Interviewer: The target is a bacterial KTSC domain-containing protein.

Target sequence: MHKYSTDGHLAGVSAYKIDGHSITVLFNEGWVYLYDEEKPGLHHVRKMQELAKQGSGLSTYISRYVRENYHRKWRQKSGQTTQYRPL

Starting minibinder: MIDEKAIKLLRLMLKANESPEARREFFRLAKNDKVQSALEKYAKKGDSEFSKLFGIVAFAAMAKDDPEGFHVNPSEEAVERFIKFVEENQ

A model of the two together, with the target as the first chain:
């Protein structure tokens, strides 16, 4: 597999985790989206899992065919909090 | 000690996609509360790139204990900067 070839089709994705009937995606801006058999449905999830494993087309597929049809989204813990002032 | 494990976690992040062994160890360390807290402490002192890297660690920590379907896409430069930062502030 060619490492640098993943930039265009994984743009905006920091990490993902594939499980049996779901895929969870962490985007660069810190949002996490859970896609499962409830939303957007198993046929989309299986396609998304295939695209993720191929390293090509996941972000495009989500934007075109899945859009806002996720089961859950949440803000990932980022280490940014109210800043404590030093001395 | 714990800072050494935090540094190891960051180095493993660079190898996780290519090495199943590295991915398993990355997952194990990410789920270690002390390692996670140490790395979070350093991320708070850094810039937004360190926060993104900690976000990846937190994501791995919340995932099921099966690393098989896990993939990361970090900035290699940001990871190397973060490692150097931890080393300099031990």
């Amino acid at each position: 597999m060619h490492k640098y070839s993943t930039d265009g089709h994984l743009a905006g994705v920091s990490a993902y985790k594939i499980d049996g009937h779901s895929i969870t995606v962490l985007f660069n801006e810190g949002w996490v989206y859970l896609y499962d058999e409830e939303k957007p449905g198993l046929h989309h999830v299986r396609k998304m899992q295939e695209l993720a494993k191929q390293g090509s087309g996941l972000s495009t597929y989500i934007s075109r065919y899945v859009r806002e049809n996720y089961h859950r989204k949440w803000r990932q813990k980022s280490g940014q909090t109210t800043q404590y002032r030093p001395l | 000690m714990i800072d050494e494990k935090a540094i190891k976690l960051l180095r493993l992040m660079l190898k996780a996609n290519e090495s199943p062994e590295a991915r398993r160890e990355f997952f194990r360390l990410a789920k270690n509360d002390k390692v996670q807290s140490a790395l979070e402490k350093y991320a708070k002192k850094g810039d937004s790139e360190f926060s993104k890297l900690f976000g990846i660690v937190a994501f791995a920590a919340m995932a099921k204990d099966d690393p098989e379907g896990f993939h990361v896409n970090p900035s290699e430069e940001a990871v190397e900067r973060f490692i150097k930062f931890v080393e300099e502030n031990q």

Designer: All structures and outcomes here are computed predictions, not laboratory measurements.

Interviewer: What happens with F59D, in the binder's fourth helix?

Designer: Phe59 lies against the target's Ala15, Tyr16, Lys17, Thr24, Leu26 and Val32. The variant comes out far behind in the prediction, with no reliable placement on the target. A small, charged aspartate probably cannot replace a ring covering this largely nonpolar patch of sheet.

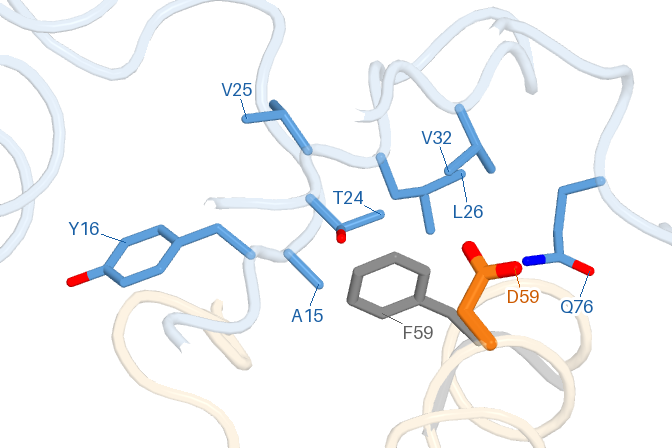
F59D overlaid on the earlier pose near target Ala15, Leu26 and Val32, with the old side chain gray, the new orange and target residues blue. The close-ups each come from a single predicted structure, whose polar contacts are dashed; a bond that most other predictions lack is treated as absent in the text.

Interviewer: And F54K+F70Q?

Designer: Phe54, in helix four, touches target Ser78, while Phe70, in the binder's strand, rests on target Lys17. The prediction puts this pair far behind, and the docking becomes uncertain. Exchanging aromatic rings for polar chains may remove needed packing, though either edit could be responsible.

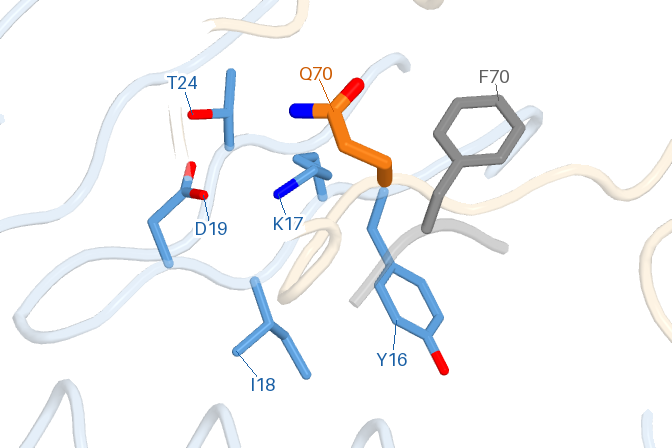
F70Q overlaid on the earlier pose near target Tyr16, Lys17 and Ile18.

Interviewer: What about Q36K?

Designer: Gln36, in helix three, makes no lasting contact with the target. The variant comes out about level, so the starting design remains the parent sequence. Lysine finds no partner either, which may explain the indifference. Elsewhere, binder Met62 reaches target Thr81 and binder Ala63 leaves target Lys17.

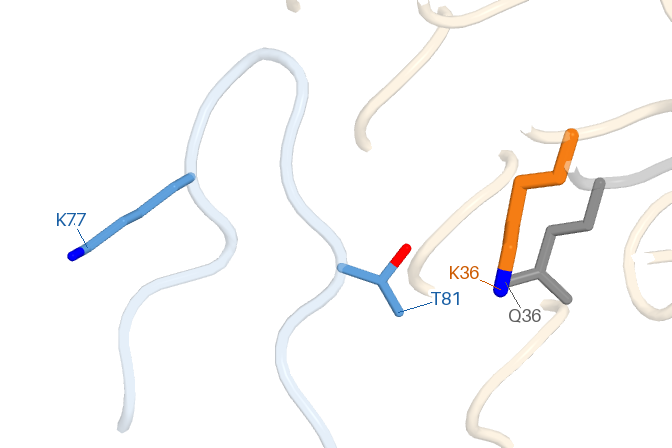
Q36K with target Lys77 and Thr81.

Interviewer: How does E18W+M62F fare?

Designer: Glu18, in the binder's first helix, has no steady partner; Met62, in the fourth, meets target Trp74. This one falls behind in the prediction. The new tryptophan engages nothing, Phe62 still meets Trp74, and binder Ala63 loses target Lys17. A rigid ring might fit less well than flexible methionine, but the edits aren't separated.

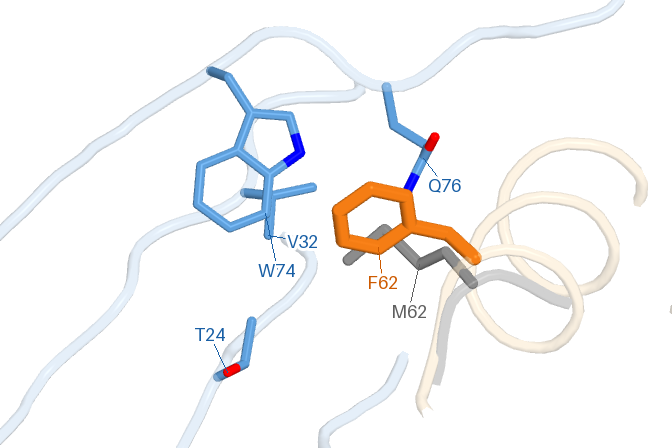
M62F with target Val32, Trp74 and Gln76.

Interviewer: What does F70N do by itself?

Designer: It replaces the ring resting on target Lys17, and the variant lands far behind. Asn70 still touches that lysine and adds a hydrogen bond to the backbone of target Ile18. But the binder shifts: its Phe59 loses target Val32, and its Met62 loses target Trp74. I infer that the ring helps seat the binder in a way the new bond cannot.

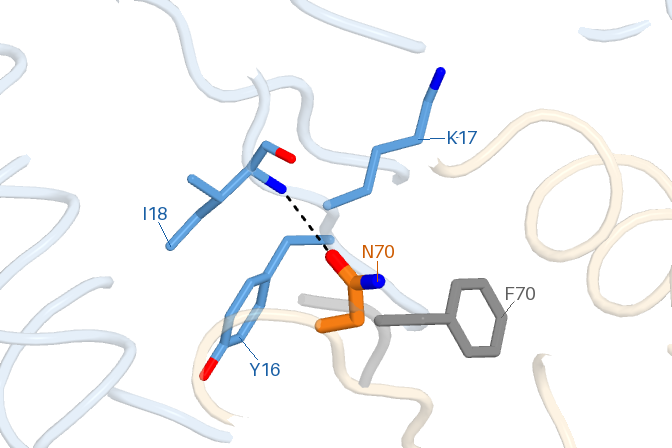
F70N with target Tyr16, Lys17 and Ile18.

Interviewer: Where does Q36S+P74I land?

Designer: Neither Gln36 nor Pro74, in the loop after the binder's strand, has a stable target contact. The variant comes out ahead in the prediction and becomes the parent sequence. The replacements don't engage the target either, although binder Glu40 now touches target Gln80. The contacts don't really explain the gain or say which edit matters.

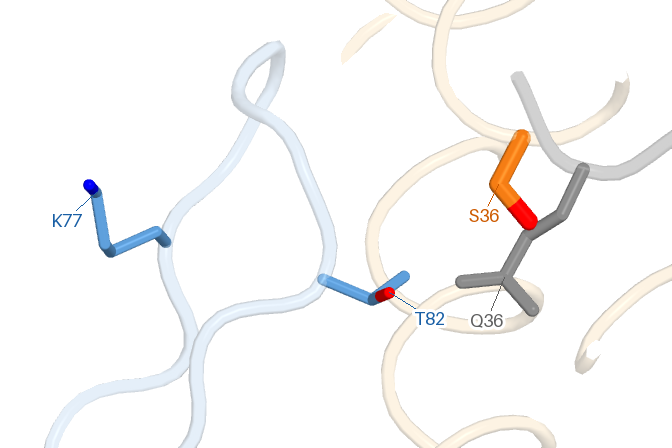
Q36S with target Lys77 and Thr82.

Interviewer: And K44F+F70L?

Designer: Lys44, in helix three, touches target Gly79, and Phe70 is still on target Lys17. The pair comes out behind. Phe44 meets target Ser78, Leu70 only grazes target Tyr16 and Lys17, and the binder moves. Every replacement of Phe70 has accompanied a setback, suggesting that nonpolar character alone can't substitute for its ring, though K44F may contribute here.

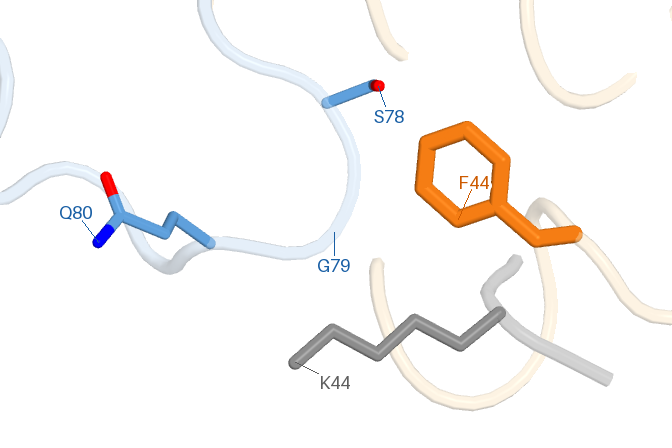
K44F with target Ser78, Gly79 and Gln80.

Interviewer: What about A63L?

Designer: Ala63, in the loop after helix four, only brushes target Lys17. Leucine comes out ahead in the prediction and joins the parent sequence. It settles against Lys17, and its extra reach probably suits the nonpolar stem of that side chain. The gain comes despite a shift that takes binder Phe27 and Phe59 off Lys17, draws binder Ala58 back from target Gln76, and brings binder Asp66 near the similarly charged target Asp19.

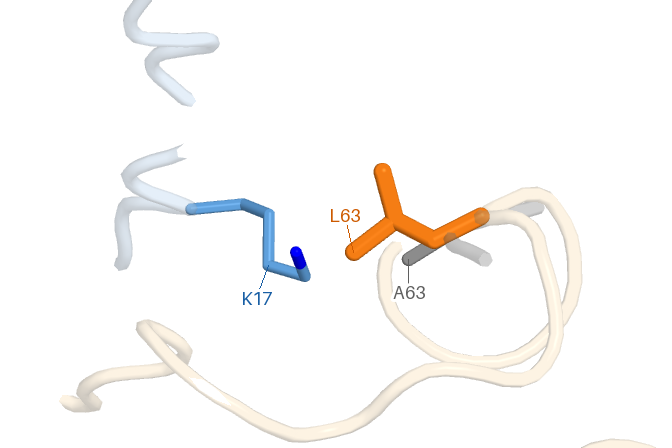
A63L with target Lys17.

Interviewer: How about A43Q+G69W?

Designer: Ala43, in helix three, has no regular partner, while loop residue Gly69 forms a backbone hydrogen bond with target Ile18. The prediction places the variant far behind. Gln43 stays unengaged; Trp69 keeps the bond and touches target Tyr16, Ile18 and Lys53. The loop's contacts rearrange, however, and binder Asp66 loses its bond to target Lys17. The loop may need glycine's flexibility, though that edit isn't isolated.

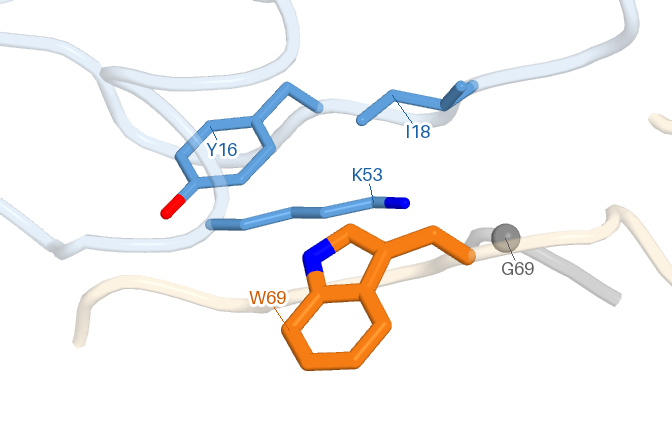
G69W with target Tyr16, Ile18 and Lys53.

Interviewer: What follows from K31D?

Designer: Lys31, in helix two, holds no steady target contact. Reversing its charge leaves the prediction essentially unchanged, probably because aspartate also sits apart from the target. Binder Asp66 trades its hydrogen bond to target Lys17 for simple contact. The parent sequence stays.

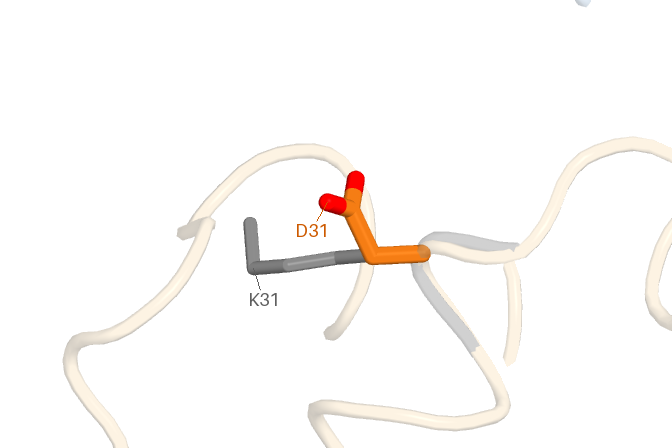
K31D, with the old binder overlaid on the new pose and no target residue near enough to draw.

Interviewer: And E68W+N73S?

Designer: Loop residue Glu68 bonds to target Lys17 through its backbone. Asn73, in the strand, hydrogen-bonds to the backbones of target Val13 and Ser14. The variant comes out level. Trp68 keeps its bond and adds contact with target Ile18; Ser73 loses Val13 but keeps Ser14. The retained backbone bonds may be what counts, or the edits may offset each other.

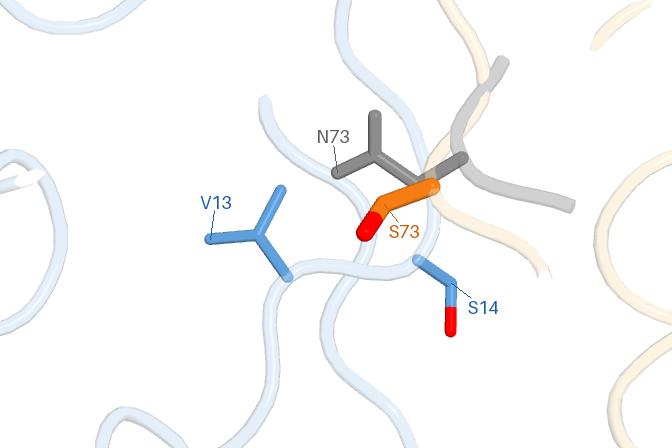
N73S with target Val13 and Ser14.

Interviewer: What does S36F+V72Y do?

Designer: Ser36 has no lasting partner, and Val72, in the strand, skims target Ser14 and Ala15. The prediction hardly moves. Phe36 reaches target Gln80, Thr81 and Tyr84, and Tyr72 meets target Ala15. Meanwhile, binder Lys52 loses target Asn28 and binder Ile56 loses Ala15, so gains and losses may cancel.

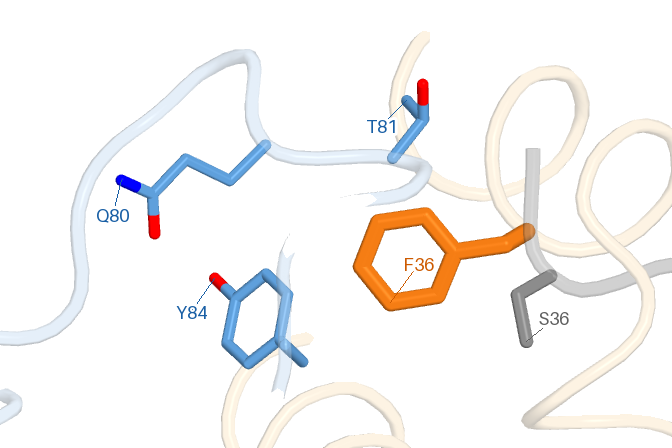
S36F with target Gln80, Thr81 and Tyr84.

Interviewer: What about A43V?

Designer: Ala43 sits clear of the target, and the variant ties with the parent sequence. Valine makes no steady contact either, so a little extra bulk seems harmless there. That hints that G69W drove the earlier setback, although valine isn't glutamine.

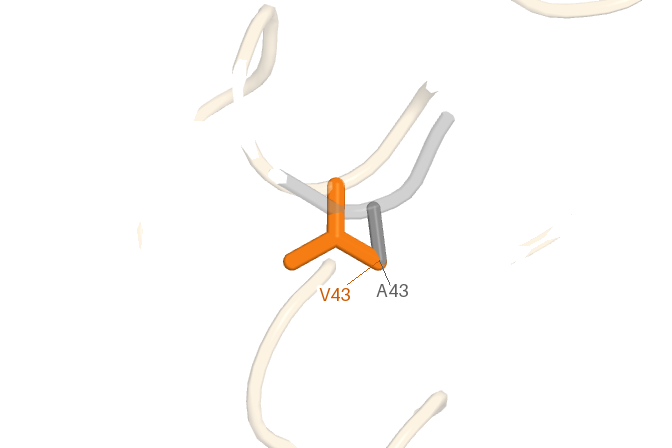
A43V, with no target residue near enough to draw.

Interviewer: How does G69V+V72L turn out?

Designer: Gly69 has its backbone bond to target Ile18, and Val72 lightly touches target Ser14 and Ala15. The variant comes out behind. Val69 keeps the bond and adds side-chain contact, while Leu72 remains marginal. As with tryptophan at 69, the loop's bonds reorganize: binder Asp66 loses target Lys17, and binder Glu68 turns to target Ile18 and Asp19. A side chain at 69 probably disturbs the loop's shape.

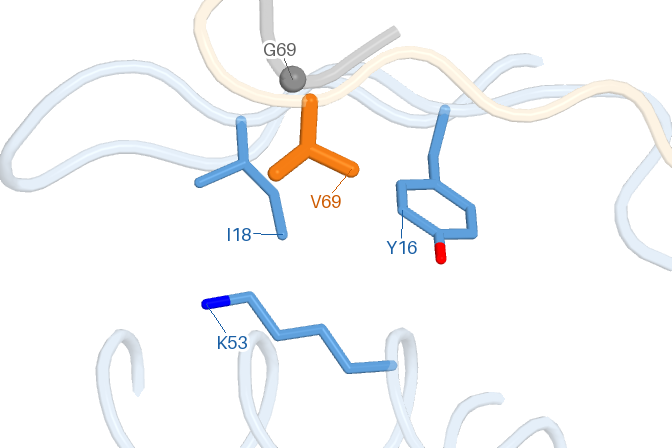
G69V with target Tyr16, Ile18 and Lys53.

Interviewer: And K52R+A58K?

Designer: Both are in helix four, where Lys52 touches target Asn28 and Ala58 just reaches target Gln76. This pair comes out ahead in the prediction and is carried into the parent sequence. Arg52 keeps Asn28 and hydrogen-bonds to target Ser14, Lys58 lies along Gln76, and binder Phe59 regains target Lys17. Longer side chains plausibly bridge to these polar neighbors, but neither edit can claim the gain alone.

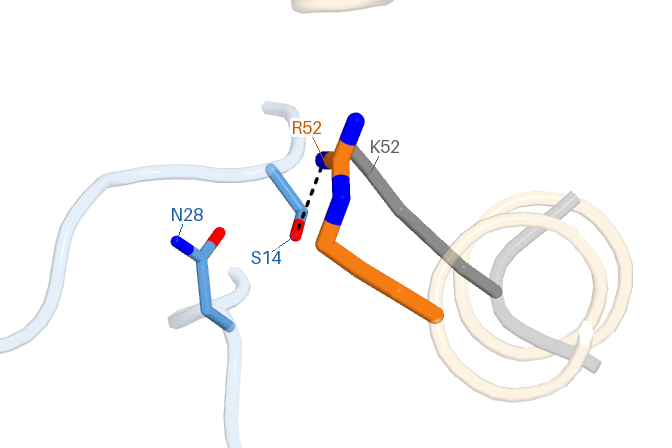
K52R with target Ser14 and Asn28.

Interviewer: What happens with D66K+V72P?

Designer: Loop residue Asp66 bonds through its backbone to target Lys17 and sits near the negative target Asp19; Val72 skims target Ser14 and Ala15. The result is a draw. Lys66 keeps the bond and removes the like-charge pairing, and Pro72 stays peripheral. That repulsion may cost little, unless proline masks a benefit.

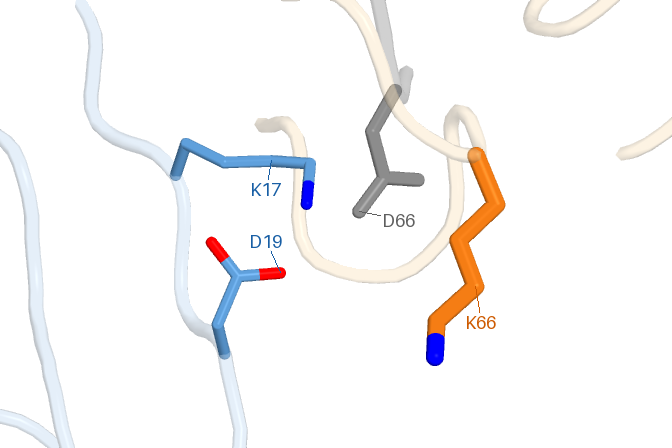
D66K with target Lys17 and Asp19.

Interviewer: And V72I alone?

Designer: Val72 has only that glancing contact with target Ser14 and Ala15, and the variant comes out even. Ile72 sits more fully on Ala15 while binder Ile56 loses it, so one contact seems simply to replace another.

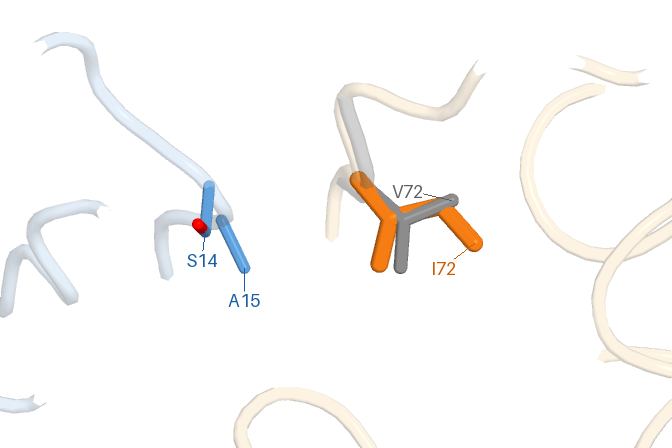
V72I with target Ser14 and Ala15.

Interviewer: What about E40R+R52K?

Designer: Glu40, in helix three, hydrogen-bonds to the backbone of target Gly79; Arg52 bonds to target Ser14 and touches target Asn28. The prediction shows no real change. Both bonds disappear, but Arg40 and Lys52 still touch the same partners, and binder Phe59 picks up target Val25. Neither bond looks essential, which hints, without proving it, that Lys58 mattered in the earlier gain.

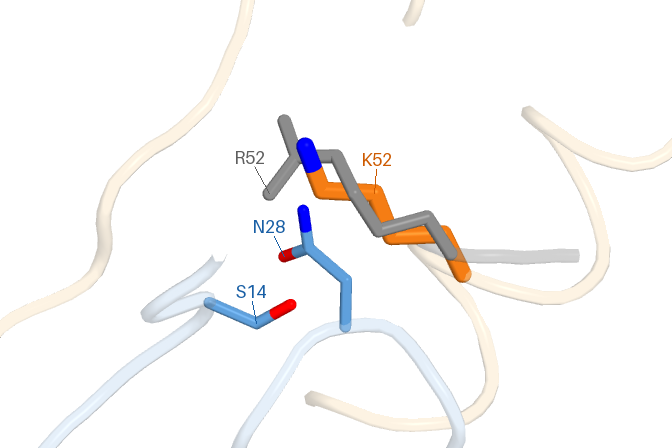
R52K with target Ser14 and Asn28.

Interviewer: Which design is best overall?

Designer: The one carrying Q36S+K52R+A58K+A63L+P74I. It comes out far ahead of the start, with a confidently predicted interface.

Final sequence: MIDEKAIKLLRLMLKANESPEARREFFRLAKNDKVSSALEKYAKKGDSEFSRLFGIVKFAAMLKDDPEGFHVNISEEAVERFIKFVEENQ

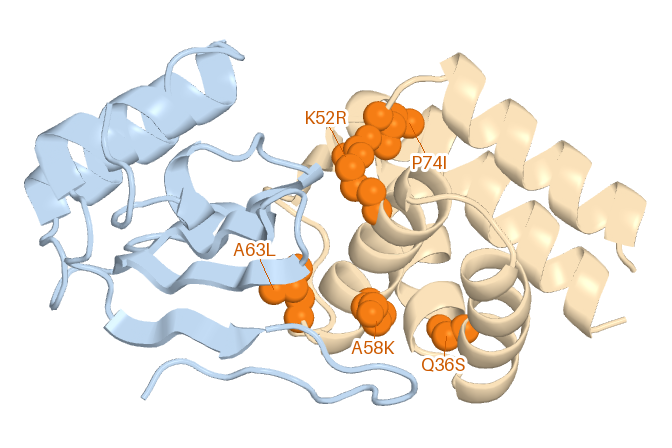
The final complex, with the target pale blue, the binder pale orange and side chains that differ from the start as orange spheres.

Interviewer: So what does this target want from a binder?

Designer: The predictions favor a nonpolar core on its sheet. Binder Phe59 covers the patch around target Ala15, Leu26 and Val32, flanked by Ile56 and by Met62, which reaches target Trp74. Leucine suits position 63, against target Lys17. Phenylalanine is favored at 70, even though it is no longer a steady contact in the final model.

Alongside that core, binder Gly69, His71 and Asn73 pair through their backbones with target Ile18, Tyr16 and Ser14. At the rim, the predictions favor long polar side chains: arginine or lysine at binder position 52, near target Asn28, and lysine at 58, on target Gln76. Binder positions 31, 36, 43 and 72 appear tolerant.

They argue against aspartate at 59, against replacing the ring at 70, and probably against adding a side chain at 69. Extra contacts alone don't improve predicted binding, especially when they come with a displaced core or a rearranged loop.